# Recognizing an aromatic patch with a charged rim: an antibody Fv against a cold-shock domain

The site on this CSD domain-containing protein mixes exposed aromatic rings with flexible charged side chains, amides and open backbone. A binder has to cover the nonpolar surface while compensating the polar groups that it takes out of water.

Target sequence: MAKGKVARFFDQKGYGFIEPEGGGKDLFCHINEVEGGQLQEGDTVEYEETEGRKGLQASSVKVV

Starting antibody Fv: VH: EVQLVQSGAEVKKPGESLKISCKGSGYDFTKYWVGWVRQMPGKGLEWMGIIYIKVNIIRYSPSFQGQVTISADKSITTAYLQWSSLKASDTAMYYCARTGYDFYSLPFALWGQGTLVTVSS VL: DIVMTQTPLSSPVTLGQPASISCRSSQSLVDELGDNDLSWLQQRPGQPPRLLIYEASNRASGVPDRFSGSGAGTDFTLKISRVEAEDVGVYYCMQSGSYPSTFGGGTKVEIK

The predicted pose of the binder on its target:
Amino acid sequence: MAKGKVARFFDQKGYGFIEPEGGGKDLFCHINEVEGGQLQEGDTVEYEETEGRKGLQASSVKVV
Amino acid sequence: EVQLVQSGAEVKKPGESLKISCKGSGYDFTKYWVGWVRQMPGKGLEWMGIIYIKVNIIRYSPSFQGQVTISADKSITTAYLQWSSLKASDTAMYYCARTGYDFYSLPFALWGQGTLVTVSS
Amino acid sequence: DIVMTQTPLSSPVTLGQPASISCRSSQSLVDELGDNDLSWLQQRPGQPPRLLIYEASNRASGVPDRFSGSGAGTDFTLKISRVEAEDVGVYYCMQSGSYPSTFGGGTKVEIK
Repeated sequence: MAKGKVARFFDQKGYGFIEPEGGGKDLFCHINEVEGGQLQEGDTVEYEETEGRKGLQASSVKVV
Repeated sequence: EVQLVQSGAEVKKPGESLKISCKGSGYDFTKYWVGWVRQMPGKGLEWMGIIYIKVNIIRYSPSFQGQVTISADKSITTAYLQWSSLKASDTAMYYCARTGYDFYSLPFALWGQGTLVTVSS
Repeated sequence: DIVMTQTPLSSPVTLGQPASISCRSSQSLVDELGDNDLSWLQQRPGQPPRLLIYEASNRASGVPDRFSGSGAGTDFTLKISRVEAEDVGVYYCMQSGSYPSTFGGGTKVEIK
């Protein structure tokens, strides 16, 4: 279980990027992995890192 | 079988309202975007707008903003395109189309058969 | 809005010969993941559009390998290596990386 902040979310594409709390590279997040189906830039989230089609991504994402 | 089935052809007069439907089956309706595309007689394709079913996030082309309403009812796995007051210039074929689940570029991977709308006085 | 320009408008082709369709965008279609957000659609006479190619070069499921897509950025090409009678129709490029999504004007492929 990790925490981060939504750095950018592209509504028209259904994905965005999470800035991990501990630093490092922003993490891809698809809207299908988001509890409630909504994210906004600046949201604080909890998430799991999982392997996706293009490498590591956020899954089981929820706004906290 | 994964498919989109649209409501039948419509013949209307200017000023009348209309709501056409696009029913998805064979897949989880809430995990995809559904878009609407207009094709005027003898013309090309025009992107009207798109809806993310799970939470009703809707984006319209500026050309269609305020001209139509896109909506969905996920309990019956159906998306809608709606006019409050039709014009003769709304005469066209209307398609619904669904994105692919894992396509980040949002191509229209699955298409309905089309609904012909004819508006004439 | 991103303008998509297709050439030629019409491509009459002898059966078994190749066809090539060009699509140029007014802005780069490379997205935040490094993919080109460009699709190719086929519309046979009297039918709805059908996805052929996504992300510029990936064939959709069930699409014959005589169809190929190439290009990047602003310049894209759809090729049909050997045109068959069933390939008659109008081909559209579509960008989906920028709001609103936009289509090219279409290219009619026909048998001469």

All structures and outcomes here are computational predictions about the interface, not measurements. Numbering is sequential along each chain, with no antibody scheme applied. Binder residues are marked heavy or light.

At the start, light E32 and light L33 cover target F10, Y15, F17 and F28, heavy Y104 lies against the same patch, and light D35 pairs with target K54. The first two heavy-chain loops gather around target I31 and N32. This design is the initial running best.

## Step 1: heavy Y52→P + light D35→K

For this pair, predicted binding is lower. Heavy Y52 had rested on target I31 and hydrogen-bonded to target N32, while light D35 formed a salt bridge with target K54. The variant cannot be placed reliably. Losing the ring and setting lysine against lysine are both plausible costs, and the starting design stays.

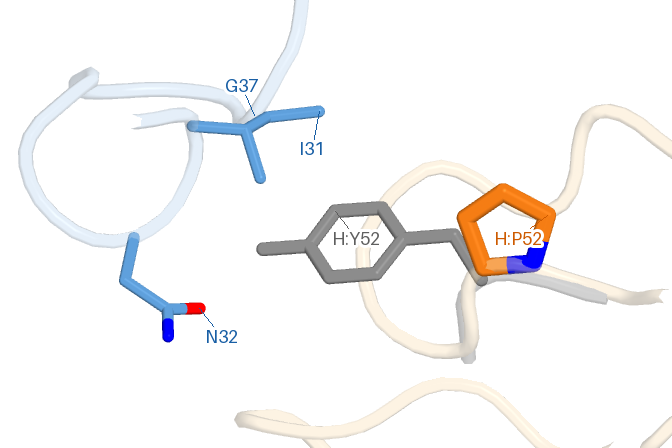
Heavy Y52→P, laid onto the earlier pose near target I31, N32 and G37, with the old side chain gray, the new one orange and target residues blue. Only one of the repeated predictions is pictured each time, with dashes for its possible hydrogen bonds; the discussion ignores those that don't recur across predictions.

## Step 2: light D37→Y + light G97→Y

Should the binder carry these tyrosines, its affinity is expected to fall. Light D37 had grazed target K13, and the backbone of light G97 hydrogen-bonded to that lysine. Bulky rings may crowd it, though no dependable pose emerges to show this. Neither is kept.

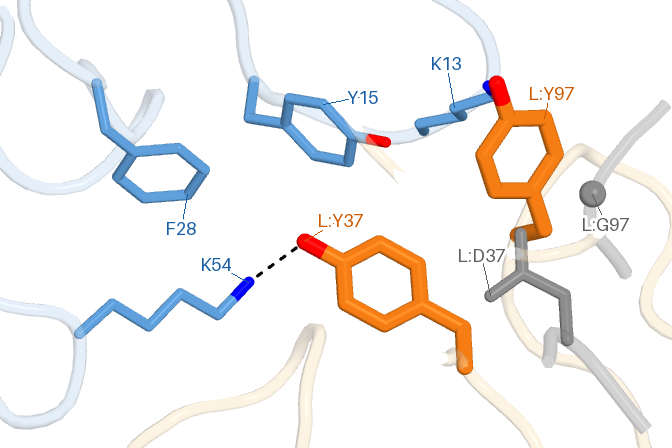
Light G97→Y + light D37→Y with target K13, Y15, F28 and K54.

## Step 3: heavy Y101→S + light Y99→T

With these mutations, modelled binding stays put. Heavy Y101 had leaned on target N32, which serine hardly reaches. Light T99 keeps the backbone hydrogen bond to target Q12 and adds a side-chain bond and close contact, while heavy W33 leaves target D11. Gains and losses may cancel, and the running best is unchanged.

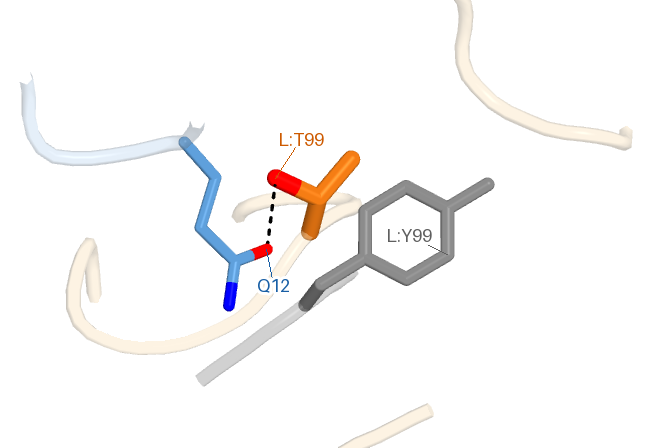
Light Y99→T beside target Q12.

## Step 4: heavy W33→F

This mutation seems to help predicted binding. In CDR-H1, tryptophan had lain against target D11, whereas phenylalanine settles on target H30 and N32 as the pose shifts. Hydrogen bonds to target N32 pass from heavy K31 and Y52 to the backbones of heavy T30 and K54. The smaller ring may let these loops seat more comfortably, and the variant becomes the running best.

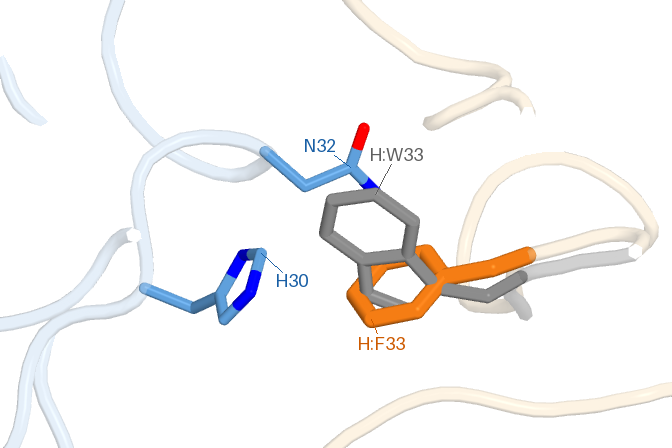
Heavy W33→F with target H30 and N32, the old binder laid onto the new pose.

## Step 5: heavy I57→R

For this arginine, computed binding is much lower. Heavy I57, in CDR-H2, had made nonpolar contact with target I31 and G37. The variant has no trustworthy placement, so one can only infer that a long, charged side chain is poorly accommodated in this background. Isoleucine stays.

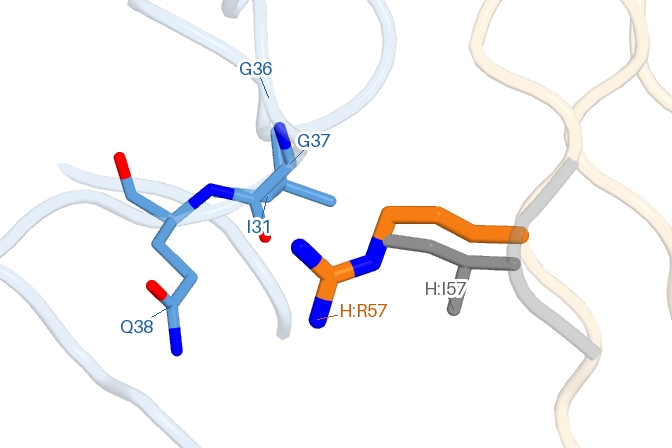
Heavy I57→R, laid onto the earlier pose near target I31, G36, G37 and Q38.

## Step 6: heavy K31→L

Should the binder carry this leucine, its predicted affinity will fall sharply. Heavy K31 had only brushed target N32, and the variant finds no reliable pose. Such a faint contact does not explain so large a loss. The mutation is dropped.

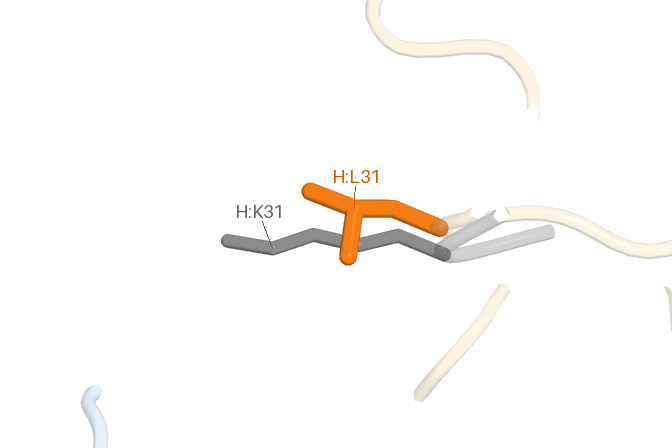
Heavy K31→L, laid onto the earlier pose, with no target residue close enough to be drawn.

## Step 7: heavy K31→L + heavy K54→R + heavy Y104→P

With this combination, modelled binding goes down. Heavy L31 gains a backbone hydrogen bond to target N32. Heavy R54 stays on that asparagine but lacks the lysine's salt bridge to target E33. In CDR-H3, heavy Y104 had hydrogen-bonded to target T50 and Q57, whereas proline lies on target Y15 and F28. The lost polar contacts may matter, but the effects cannot be separated. The step 4 design remains the running best.

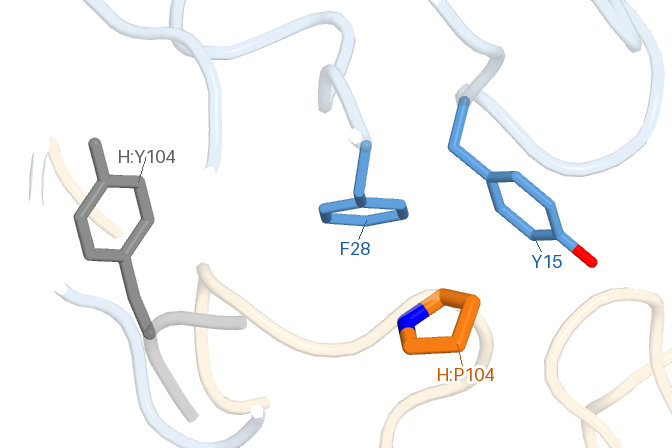
Heavy Y104→P with target Y15 and F28, the old binder laid onto the new pose.

## Step 8: heavy Y52→L

Leucine here seems to hurt predicted binding. The tyrosine had spread across target H30, I31 and N32, while leucine only skims target G14 and I31. Nearby, heavy V55 loses its backbone bond to target N32 and heavy I57 leaves target I31. The broad ring probably helps seat CDR-H2, and it is retained.

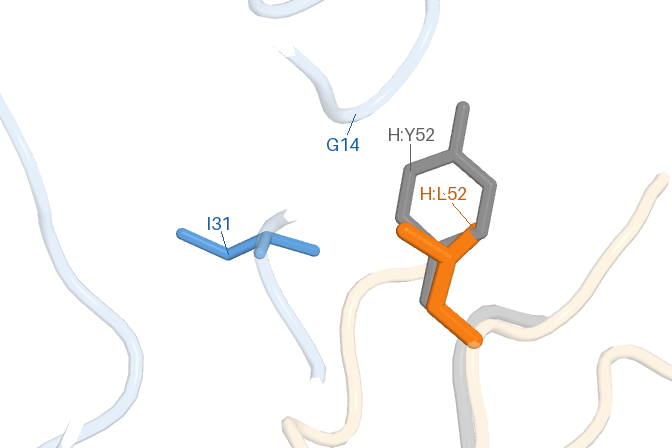
Heavy Y52→L with target G14 and I31, the old binder laid onto the new pose.

## Step 9: heavy I57→R + heavy P107→A + light E32→P

For this trio, predicted binding is higher, and it becomes the running best. The pose shifts. Heavy R57 trades isoleucine's nonpolar contacts for a salt bridge to target D11 and a hydrogen bond to the backbone of target G37, and heavy Y52 now bonds to the backbone of target D11. Light P32, in CDR-L1, gives up glutamate's salt bridge to target K13 and hydrogen bond to target Y15, yet still covers target F10, K13, Y15 and F17. Heavy position 107 has no persistent contact before or after.

The same arginine fares badly alone in step 5. One or both proline exchanges may reshape the loops so that it can find an acidic partner, but no single mutation can take the credit.

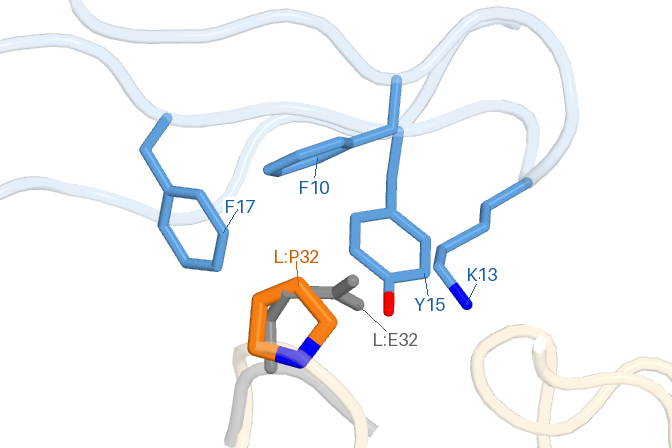
Light E32→P with target F10, K13, Y15 and F17.

## Step 10: heavy D102→N

Should the binder carry this amide, its affinity is expected to hold steady. Asparagine keeps aspartate's close contact with target R53 but loses the salt bridge. That ion pair may earn little more than it costs in shed water. Aspartate stays in the running best.

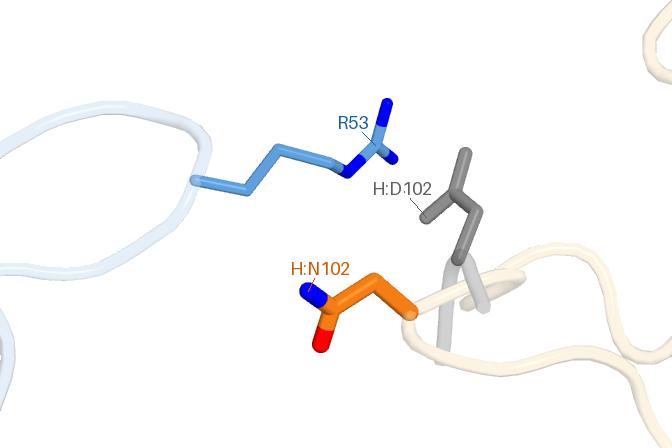
Heavy D102→N beside target R53.

## Step 11: heavy Y52→D + heavy Y104→N + light L33→I

Here computed binding goes down steeply. Heavy Y52 had bonded to the backbone of target D11 and Q12 while resting on target G14 and I31. Heavy Y104 had covered target F28 and K54, and light L33 target F17 and F28. No credible pose results. Replacing rings with small polar groups probably sacrifices buried surface, though the shares are unknown. The set is discarded.

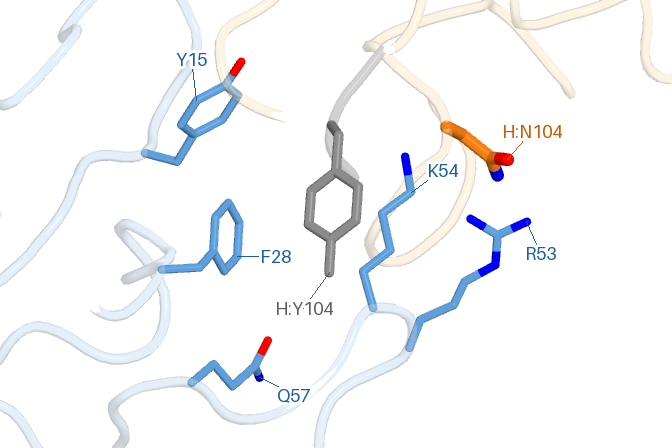
Heavy Y104→N, laid onto the earlier pose near target Y15, F28, R53, K54 and Q57.

## Step 12: heavy Y104→P

On its own, this proline seems to hurt predicted binding. It touches target Y15 and F28, where tyrosine had spanned target F28 and K54. Farther away, heavy F33 leaves target H30 and I31, and heavy Y52 bonds to target N32 instead of target D11. Proline's short, rigid ring may alter how the whole heavy chain sits. Tyrosine is kept.

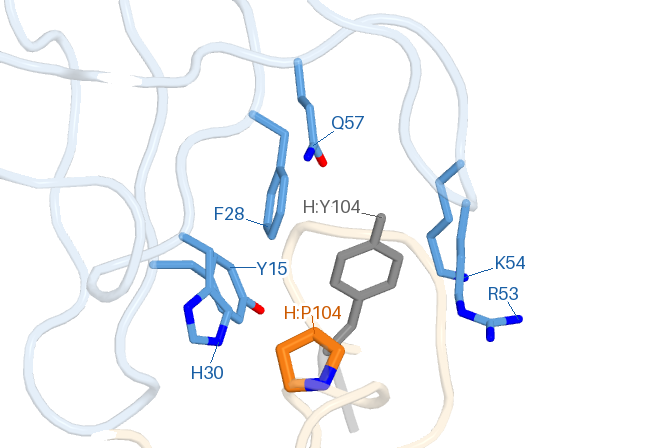
Heavy Y104→P among target Y15, F28, H30, R53, K54 and Q57.

## Step 13: heavy F103→L + light Y99→L

For these leucines, modelled binding is higher, and both enter the running best. Heavy L103 rests on target H30 as phenylalanine did. Light L99, in CDR-L3, keeps contact with target Q12 and gains a backbone hydrogen bond to it, while heavy Y104 gains a bond to the backbone of target K54. Slimmer side chains may permit a closer approach, although neither mutation is tested alone.

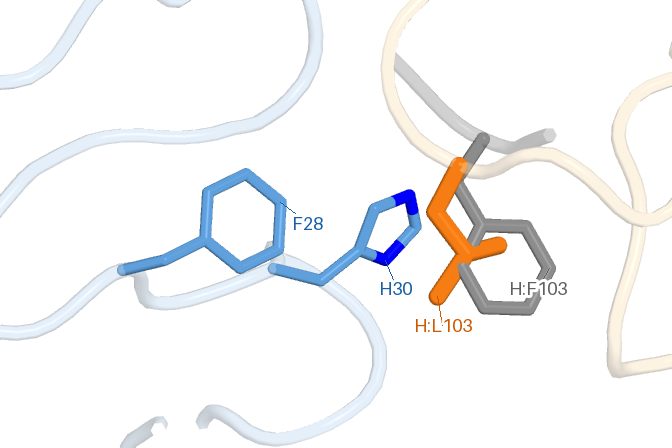
Heavy F103→L with target F28 and H30.

## Step 14: light D37→Q + light S96→W + light S98→L

Should the binder carry this set, its predicted affinity will fall a long way. Light D37 had come to form a salt bridge with target K13, whereas glutamine makes no lasting contact. Light W96 turns a faint touch on that lysine into a backbone bond, light L98 remains peripheral, and light L99 loses its bond to target Q12. The missing charge and the added bulk are both suspects. None of the mutations is kept.

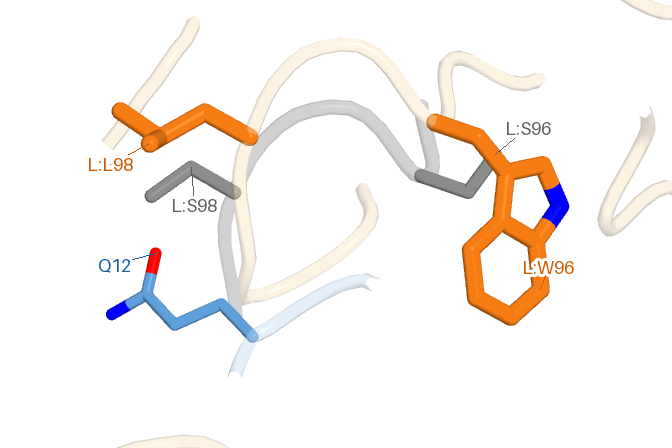
Light S96→W + light S98→L near target Q12.

## Step 15: heavy F33→A + heavy D102→Y + light L99→G

With these changes, computed binding drops greatly. Alanine abandons the surface that heavy F33 had covered on target G14, H30 and I31. Heavy Y102 loses touch with target R53, and light G99 scarcely meets target Q12. Since step 10 suggests that the salt bridge is dispensable, the truncated side chains are likelier causes, though the new ring could also interfere. The running best stands.

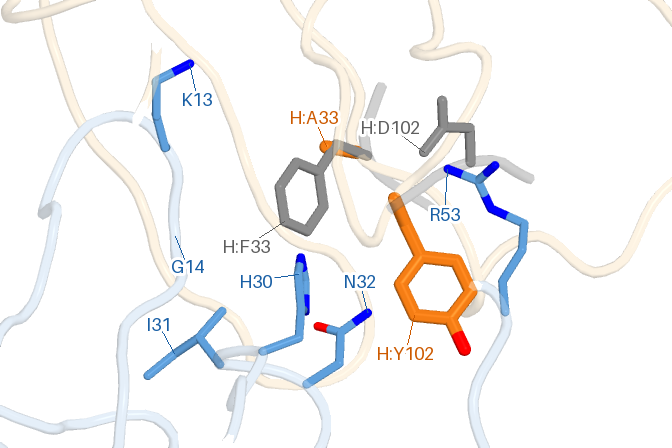
Heavy F33→A + heavy D102→Y with target K13, G14, H30, I31, N32 and R53.

## Step 16: heavy K54→H + heavy R57→S + heavy D102→Y

This set seems to hurt predicted binding. Heavy H54 stays on target N32, moving its hydrogen bond to the backbone of target V34, and heavy Y102 contacts target R53 without an ion pair. Heavy S57 loses arginine's hold on target D11 and G37, and heavy Y52 and R59 also lose their bonds to target D11. That loss plausibly outweighs new salt bridges from heavy K31 to target E33 and from light E55 to target R53. The variant is set aside.

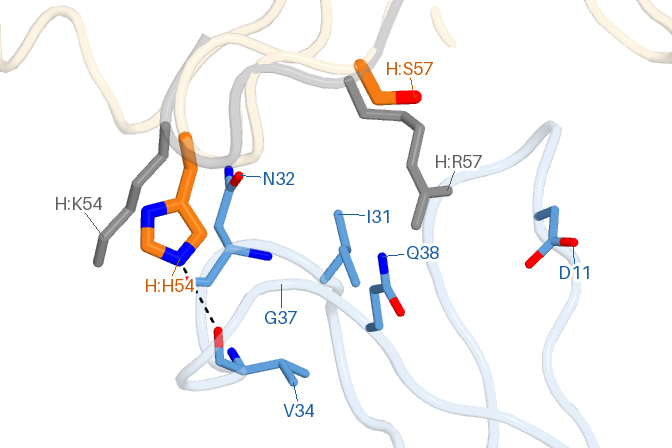
Heavy K54→H + heavy R57→S with target D11, I31, N32, V34, G37 and Q38.

## Step 17: heavy Y52→L

For leucine in this background, modelled binding is lower. It cannot supply tyrosine's hydrogen bonds to the backbone of target D11 and Q12, and it only grazes target D11 and G14. Heavy F33 also leaves target I31, and heavy R57 loses its salt bridge. As in step 8, tyrosine appears to support its neighbours, and it stays.

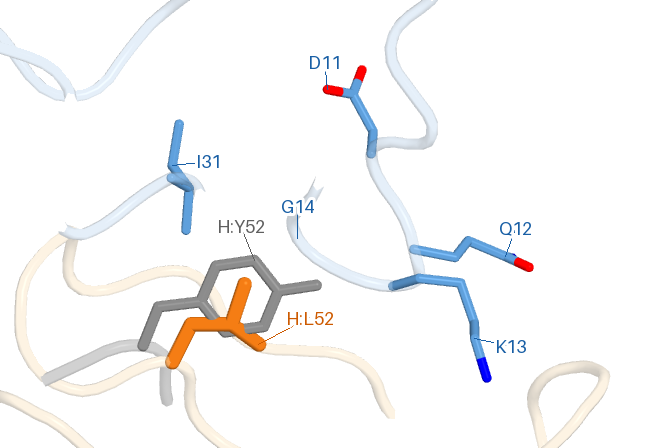
Heavy Y52→L with target D11, Q12, K13, G14 and I31.

## Step 18: light G97→E

Should the binder carry this glutamate, its affinity is predicted to hold steady. Glycine had only brushed target K13, while glutamate makes a backbone hydrogen bond and a salt bridge to it. Light D37 already pairs with that lysine, so another acid may add little. The mutation is not carried forward.

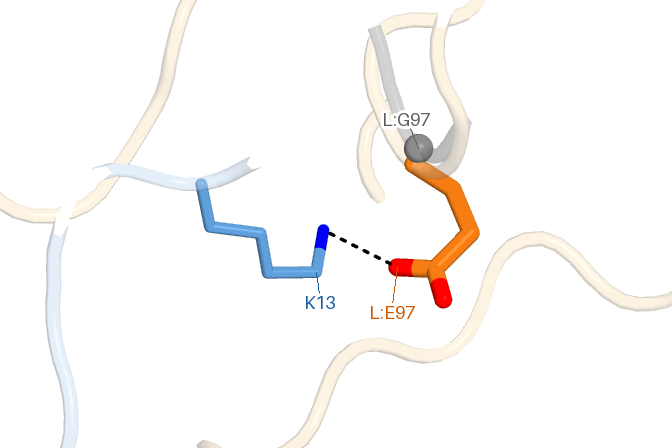
Light G97→E beside target K13.

## The resulting design

The best design overall is that of step 13, carrying heavy W33→F + heavy I57→R + heavy F103→L + heavy P107→A + light E32→P + light Y99→L. Its predicted binding is far better than that of the starting Fv, and its interface is modelled with moderate confidence.

Final sequence: VH: EVQLVQSGAEVKKPGESLKISCKGSGYDFTKYFVGWVRQMPGKGLEWMGIIYIKVNRIRYSPSFQGQVTISADKSITTAYLQWSSLKASDTAMYYCARTGYDLYSLAFALWGQGTLVTVSS VL: DIVMTQTPLSSPVTLGQPASISCRSSQSLVDPLGDNDLSWLQQRPGQPPRLLIYEASNRASGVPDRFSGSGAGTDFTLKISRVEAEDVGVYYCMQSGSLPSTFGGGTKVEIK

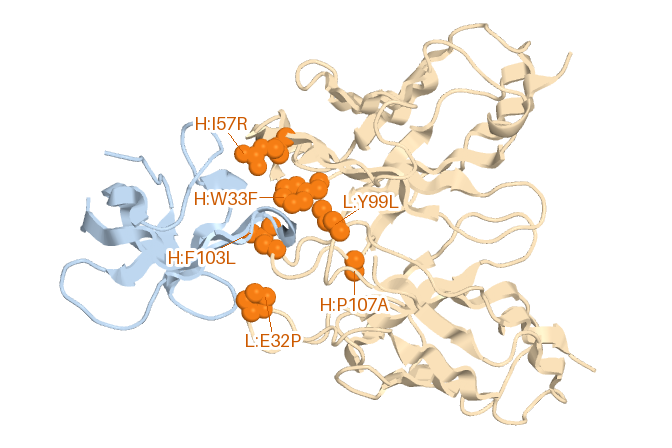
The whole final complex, with the target pale blue, the binder pale orange and side chains that differ from the start as orange spheres.

## What this target wants from a binder

Around target G14, H30 and I31, the predictions favor rings of a particular size. Phenylalanine does better than tryptophan at heavy 33, and tyrosine at heavy 52 offers both a broad face and a hydroxyl for the target backbone. Over the aromatic patch, they favor tyrosine at heavy 104, accompanied by nonpolar side chains at light 32 and 33. Leucines at heavy 103 and light 99, introduced together, suit target H30 and Q12.

At the rim, the favored design sets arginines at heavy 57 and 59 against target D11, and aspartates at light 35 and 37 against target K54 and K13. Arginine at heavy 57 is favored only with its companions from step 9. Salt bridges are not equally valuable, since removing the charge at heavy 102 or adding one at light 97 leaves predicted binding about the same.

The predictions argue against replacing heavy Y52, and against proline at heavy 104 or leucine at heavy 31. On the weaker evidence of combined mutations, they also discourage truncating heavy 33 and light 99, removing the acids at light 35 and 37, and crowding the light-chain residues near target K13 with large rings.